Interviewer: The target is a DUF3224 domain-containing protein from Streptomycetaceae: MNRHVTGTFTFASWEENTSAEAEGGAKLGRASVANTFTGAVEAAGAVEYALVYTSPTEGVFCGYEHLTGSVEGRAGAFVIEHRGRFSGDTVHCALTVVPGSGSGELAGITGGGSFIARQGEPTTTYALDYHLG

The starting nanobody is: DVQLVESGGGVVQPGGSLRLSCVASGYDSYGIQFGWYRQAPGKEREKVAHIAGMGRAFYADSAKGRFTISRDESKNTVYLQMNSLRPEDTAAYYCRARDSSTNEYYWGQGTLVTVSS

Computed backbone of the complex, before any changes:
Amino acid sequence: MNRHVTGTFTFASWEENTSAEAEGGAKLGRASVANTFTGAVEAAGAVEYALVYTSPTEGVFCGYEHLTGSVEGRAGAFVIEHRGRFSGDTVHCALTVVPGSGSGELAGITGGGSFIARQGEPTTTYALDYHLG
Amino acid sequence: DVQLVESGGGVVQPGGSLRLSCVASGYDSYGIQFGWYRQAPGKEREKVAHIAGMGRAFYADSAKGRFTISRDESKNTVYLQMNSLRPEDTAAYYCRARDSSTNEYYWGQGTLVTVSS
């Protein structure tokens, strides 16, 4: 069963630290972020990011987010990969459901999606295309 | 050492607008998280807004829909645009920076906002 759904998320916390840096070079950071998802996905998310800053406003990131809650009323948990970039005031992120990560009524979930976040926006809209079965 | 200098405070009528500025210097600009806090007389300092990593913004419930935080890296300046001001927004407003490399917090001296009713 293939579904295309949308919703929003916000973060409740963002704990970020520098892991490594070189004079005149890129800076590697890590962040632990707590998210709240609403809409088709209603879940608590915990994401661990690795971030590379190539300037104060430019960089790339990847991470994994563990989600616990429901997708269109089906209860369970699953993991999504985040892979993206930020430039100026905009973040672009591709999302991929990690195969084999689903549990409960979400066992066997696969799929992917995206979000775009802009500086100053209080919530972020996501899109997700997923499969169950 | 990070230095933060706020400006833009003043006296304004209810429903008015102000833009606060925080000029920052003396920092490695990567991974610094800036925010605005406020403290009314007799109250604890509270977060109003902050810019987290990747430029992601957080707003307190009291600020959502009325205030906007932004950062202009070319001017080393963080702004708080405050619209639809209310008497309960009267407070000293402080810029805060957190350096993710050192785990140090830095505060400005504050700028006073008075919304007269």

Designer: Every structure and binding outcome here is a computed prediction, presumably reasonable but not measured.

Interviewer: How would you characterise the effect of methionine in place of the binder's Arg56?

Designer: Predicted binding improves. This CDR2 position gives up a hydrogen bond to target Thr124, keeps Phe11, Trp14 and Ala117, and adds Phe9 and Val91. A flexible, uncharged side chain probably suits that hydrophobic patch. The mutation enters the parent sequence, on which the next trial builds.

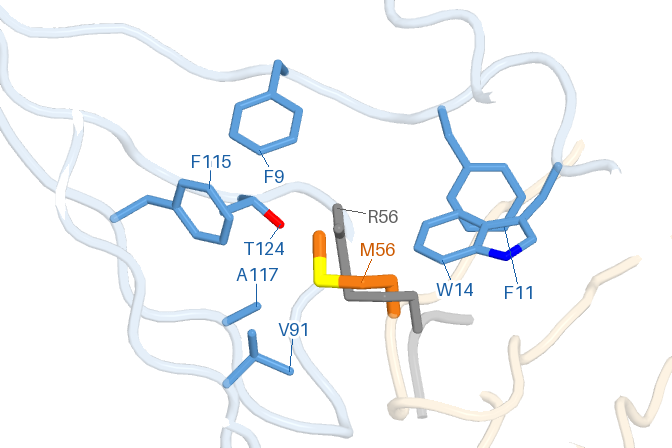
Methionine (orange) replaces binder Arg56 (gray) among target Phe9, Phe11, Trp14 and Val91 (blue). Dashes in these pictures mark polar contacts in a single prediction; a bond that most other predictions lack is treated as absent in the text.

Interviewer: Would phenylalanine in place of Ser29, with serine in place of Gly31, disrupt binding?

Designer: Yes, severely, in the prediction. In CDR1, Phe29 still touches target Pro56 and Ser31 only grazes the target, while binder Ile51 and Ser70 lose target Gln119. Neither mutation can be blamed alone, and both are dropped.

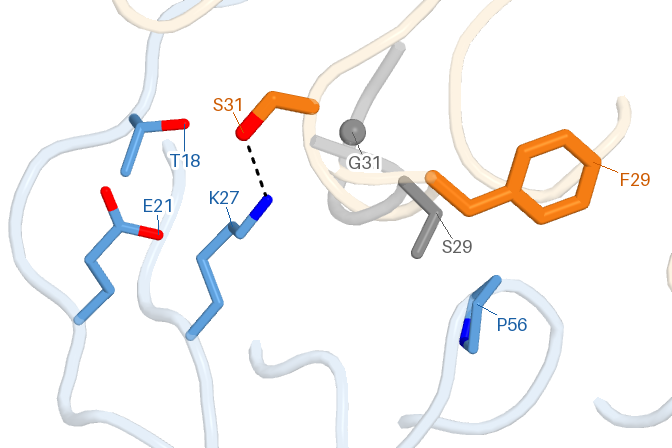
Binder Phe29 and Ser31 appear with target Thr18, Glu21, Lys27 and Pro56, the old binder overlaid.

Interviewer: Isoleucine in place of Met56 would impair recognition. True?

Designer: True, modelled recognition falls sharply. Isoleucine retains target Phe11 and Trp14 but loses Phe9, Val91 and Ala117. Being hydrophobic seems insufficient without methionine's reach, so Met56 stays.

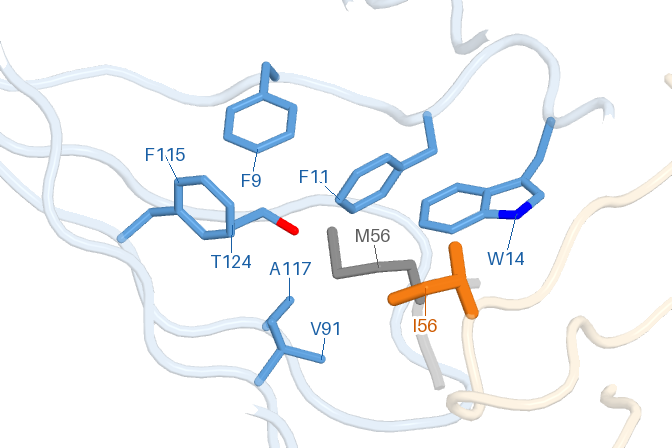
Isoleucine replaces binder Met56, shown with target Phe9, Phe11, Trp14 and Val91.

Interviewer: With tryptophan in place of Tyr30, does the binder hold on as well?

Designer: Yes, about as well, by prediction. Both CDR1 residues lie against target Lys27 and Tyr53 through Pro56, with a backbone hydrogen bond to Lys27. Tryptophan adds target Gly25 and Ala26 without evident benefit, so Tyr30 stays.

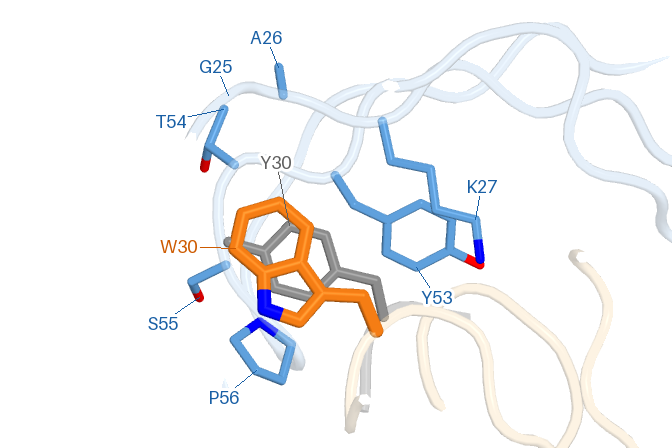
Tryptophan replaces binder Tyr30 beside target Gly25, Lys27, Tyr53 and Pro56.

Interviewer: Is binding better or worse with arginine in place of Ser100?

Designer: Much worse, as computed. This CDR3 serine touches target Asn17 and hydrogen-bonds to Thr18, including backbone to backbone. Arginine trades those for a salt bridge to target Glu16 and a hydrogen bond to Tyr53, and CDR1 loses contacts too. Its bulk may unsettle both loops, and it is dropped.

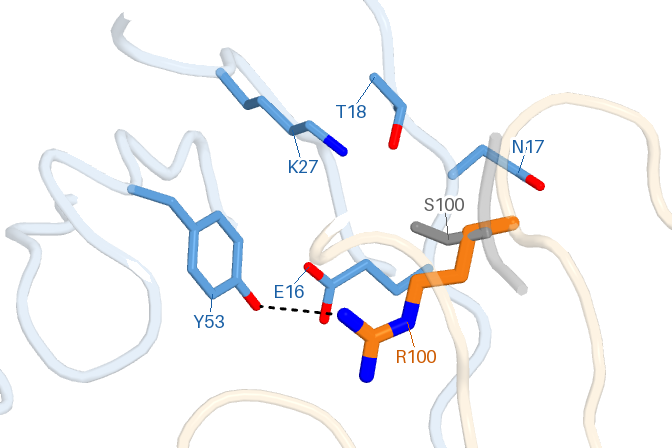
Arginine replaces binder Ser100, shown with target Glu16, Asn17, Thr18 and Tyr53.

Interviewer: What effect does asparagine in place of Tyr30 have?

Designer: Predicted binding is essentially unaltered. Asparagine loses target Thr54 but keeps tyrosine's other contacts, including the backbone bond to Lys27. A ring seems dispensable here, though the parent sequence keeps tyrosine.

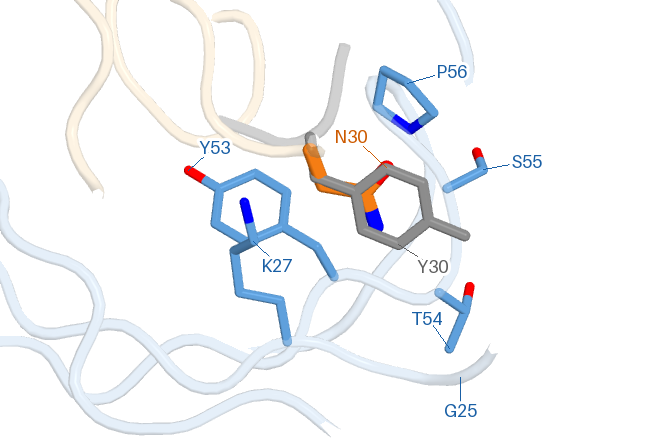
Asparagine replaces binder Tyr30 beside target Lys27, Tyr53 and Pro56.

Interviewer: Would threonine in place of Ala57 disrupt binding?

Designer: No, it enhances predicted binding and is carried forward. Either CDR2 residue only brushes target Thr10 and Phe11, with threonine also skimming Glu121. CDR3 gains a hydrogen bond to target Asn17 and loses one to Thr18. These contacts don't explain the improvement.

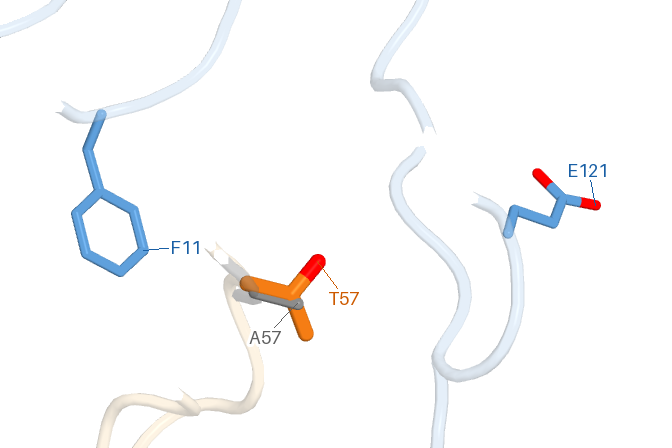
Threonine replaces binder Ala57 near target Phe11 and Glu121.

Interviewer: Asparagine in place of Phe58, with threonine in place of Ser100, would impair recognition. True?

Designer: Not true; recognition is expected to improve, and both join the parent sequence. In CDR2, Asn58 keeps contact with target Phe11 and adds a hydrogen bond to its backbone. In CDR3, Thr100 preserves the backbone pairing with target Thr18 and trades a hydrogen bond to Glu16 for one to Thr18. Small polar groups may suit these strands, but the trial cannot divide the credit.

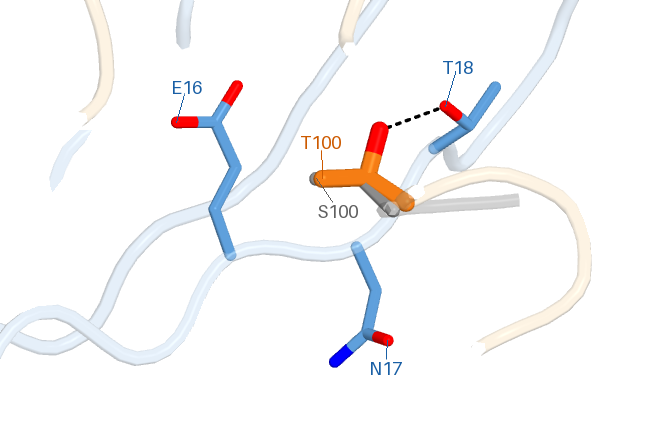
Threonine replaces binder Ser100 beside target Glu16, Asn17 and Thr18.

Interviewer: Does the variant with phenylalanine in place of Tyr59 hold on as well?

Designer: No, its modelled hold is weaker. The CDR2 ring still meets target Pro122 but loses Gly120 and the hydrogen bond to its backbone. Binder Thr57 also loses its bonds to that loop. The hydroxyl probably helps anchor it, so Tyr59 stays.

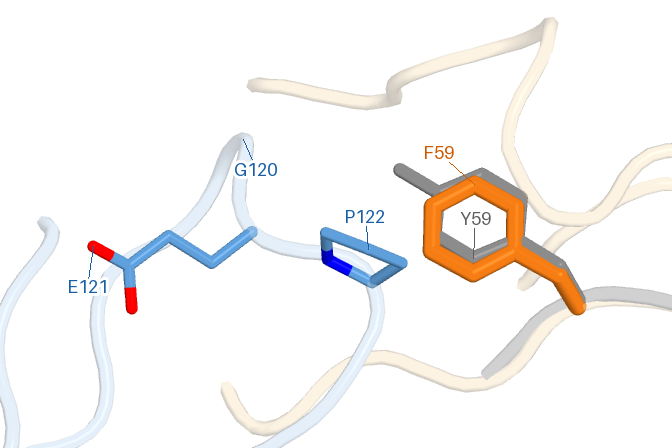
Phenylalanine replaces binder Tyr59 near target Gly120, Glu121 and Pro122.

Interviewer: Is binding better or worse with threonine in place of Ala52 and phenylalanine in place of Thr57?

Designer: Better, by prediction, and both CDR2 mutations are kept. Thr52 touches target Phe11 and Trp14, as alanine does. Phe57 gives up hydrogen bonds to the backbone of target Gly120 and Glu121 but spreads across Ala117, Arg118, Gln119, Glu121 and Thr123. That broader contact may help, though neither mutation is tested alone.

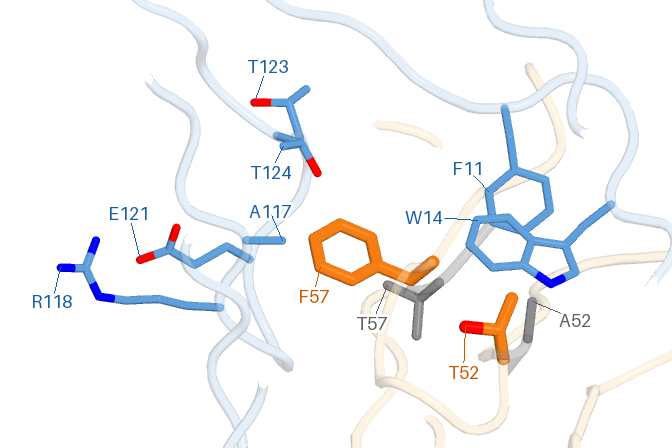
Binder Thr52 and Phe57 appear with target Phe11, Trp14, Ala117, Arg118 and Thr123.

Interviewer: How would you characterise serine in place of Tyr30 together with proline in place of Met56?

Designer: Predicted binding suffers greatly, and both are dropped. Serine retains only target Lys27, and proline only target Phe11 and Trp14. Both shorter side chains cover less surface, so either or both could be responsible.

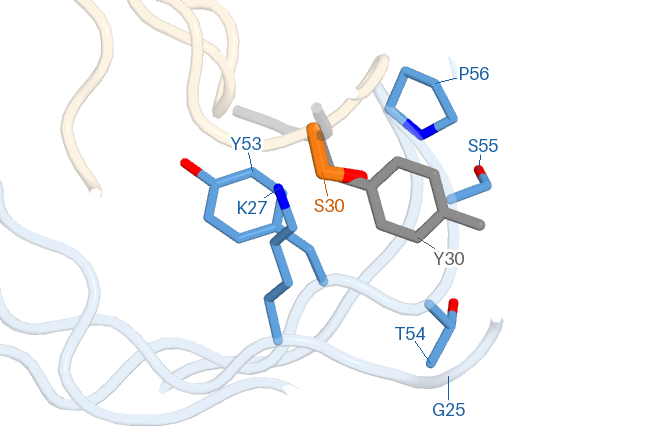
Serine replaces binder Tyr30, shown with target Lys27, Tyr53 and Pro56.

Interviewer: Would proline in place of Gly55 disrupt binding?

Designer: Yes, computed binding weakens. This CDR2 glycine hardly meets the target, whereas proline contacts target Phe86, Asp89 and Val91. However, binder Ile51 loses target Gln119, and binder Phe57 loses target Ala117 and Glu121. Proline's rigid backbone may displace its neighbours, so glycine stays.

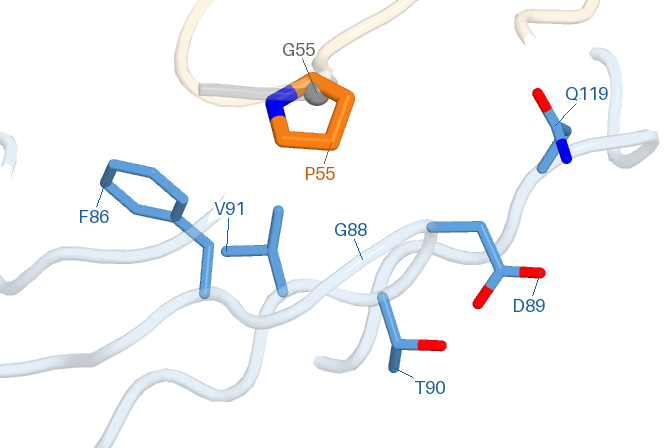
Proline replaces binder Gly55 beside target Phe86, Asp89 and Val91.

Interviewer: Serine in place of Gly31, on its own, would impair recognition. True?

Designer: True, predicted recognition is impaired. Glycine skims target Tyr53 and Pro56, while serine skims Thr18 and Lys27, and binder Ser101 loses its backbone bond to target Thr18. A side chain here may disturb CDR3, so it is dropped.

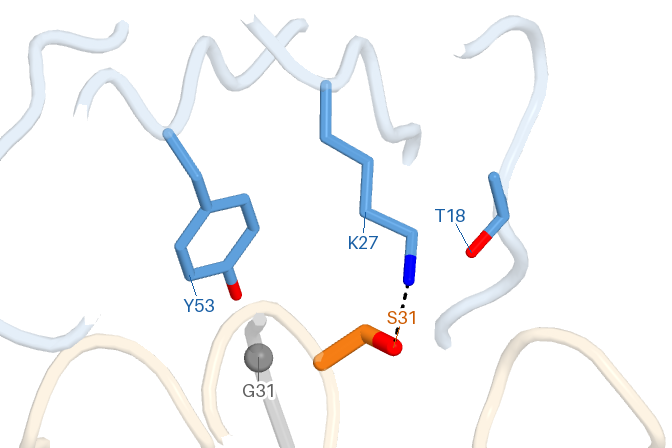
Serine replaces binder Gly31 near target Thr18, Lys27 and Tyr53.

Interviewer: With leucine in place of Gly31 and tryptophan in place of Phe57, does the binder hold on as well?

Designer: No, far less well in the model. Leucine reaches target Thr18, but tryptophan keeps only target Gln119 from phenylalanine's patch, and binder Met56 loses target Phe9. Added bulk at either position could be responsible, and neither is kept.

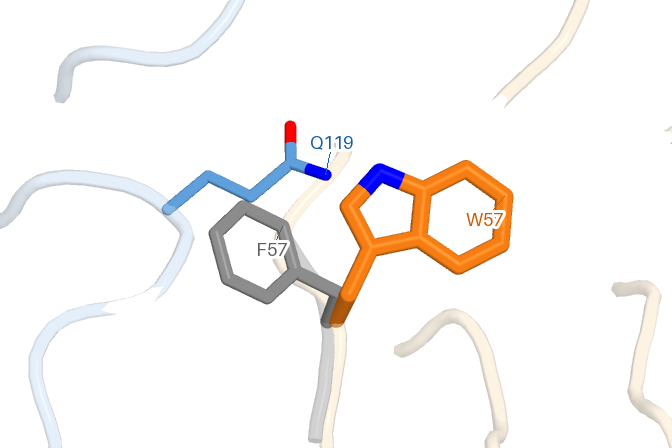
Tryptophan replaces binder Phe57 beside target Gln119, the old binder overlaid.

Interviewer: Is binding better or worse with serine in place of Asn58?

Designer: Neither, it is expected to be similar. Serine still touches target Phe11 without bonding to its backbone, suggesting that hydrogen bond matters little. The parent sequence keeps Asn58.

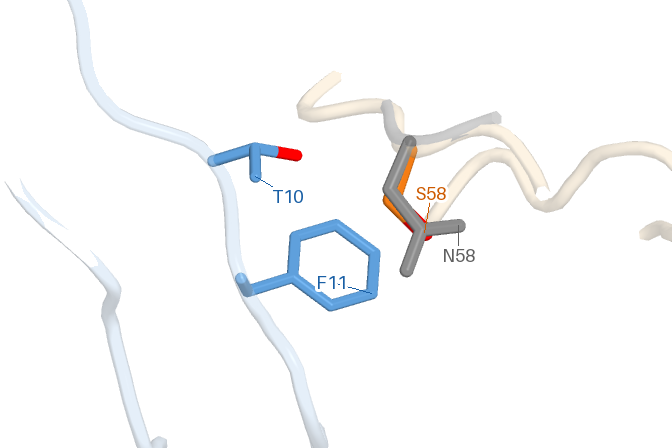
Serine replaces binder Asn58 near target Thr10 and Phe11.

Interviewer: What is the effect of aspartate in place of Tyr30?

Designer: Modelled binding suffers badly. Aspartate keeps only target Pro56 and loses the backbone bond to Lys27. Since similarly sized asparagine is tolerated in an earlier parent sequence, negative charge is the likely problem. Tyrosine stays.

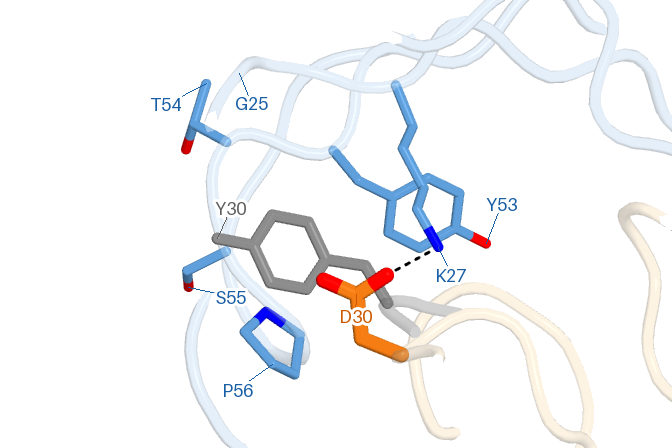
Aspartate replaces binder Tyr30, shown with target Lys27, Tyr53 and Pro56.

Interviewer: Would asparagine in place of Gly31 disrupt binding?

Designer: Yes, the predicted loss is large, so glycine stays. Unlike glycine, asparagine hydrogen-bonds to target Thr18, Glu21 and Lys27, yet binder Tyr30, Thr100 and Ser101 each give up a contact. The new bonds seem not to repay the crowding.

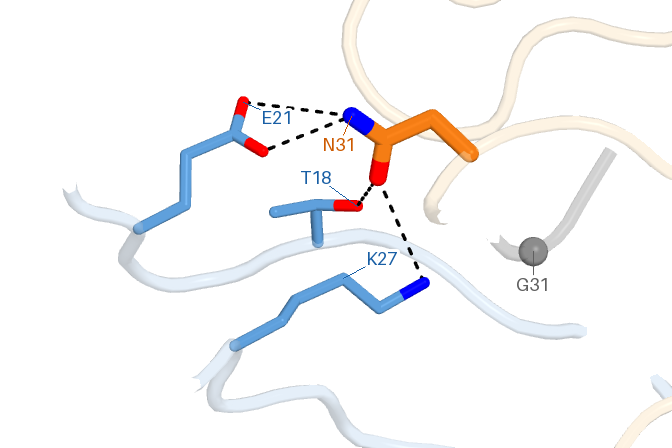
Asparagine replaces binder Gly31 beside target Thr18, Glu21 and Lys27, the old binder overlaid.

Interviewer: Which design is best overall?

Designer: The one carrying Thr52, Met56, Phe57, Asn58 and Thr100, predicted to bind far better than the start, with a confidently modelled interface: DVQLVESGGGVVQPGGSLRLSCVASGYDSYGIQFGWYRQAPGKEREKVAHITGMGMFNYADSAKGRFTISRDESKNTVYLQMNSLRPEDTAAYYCRARDTSTNEYYWGQGTLVTVSS

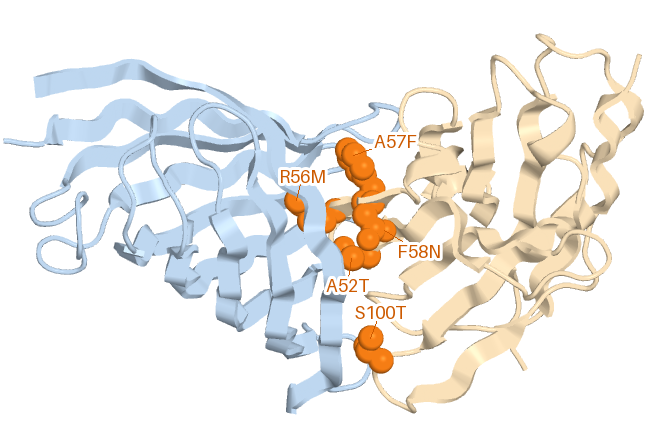
The final complex shows the target in pale blue, the binder in pale orange and changed side chains as orange spheres.

Interviewer: What does this target want from a binder?

Designer: The predictions favor a CDR2 that covers the hydrophobic patch around target Phe11 and Trp14, with long, flexible Met56 alongside the binder's unchanged Met54. Against target Ala117 through Thr123, they favor tyrosine at binder position 59 and phenylalanine at 57, the latter tested only with Thr52. Position 58 accepts asparagine or serine.

Elsewhere, they favor a small hydroxyl-bearing residue at binder position 100, pairing with target Thr18, and tyrosine, tryptophan or asparagine at 30, against target Lys27 and Tyr53. They argue against aspartate at 30, isoleucine at 56, arginine at 100, proline at 55 and replacing Gly31. New contacts at those last three positions seem to cost more than they bring.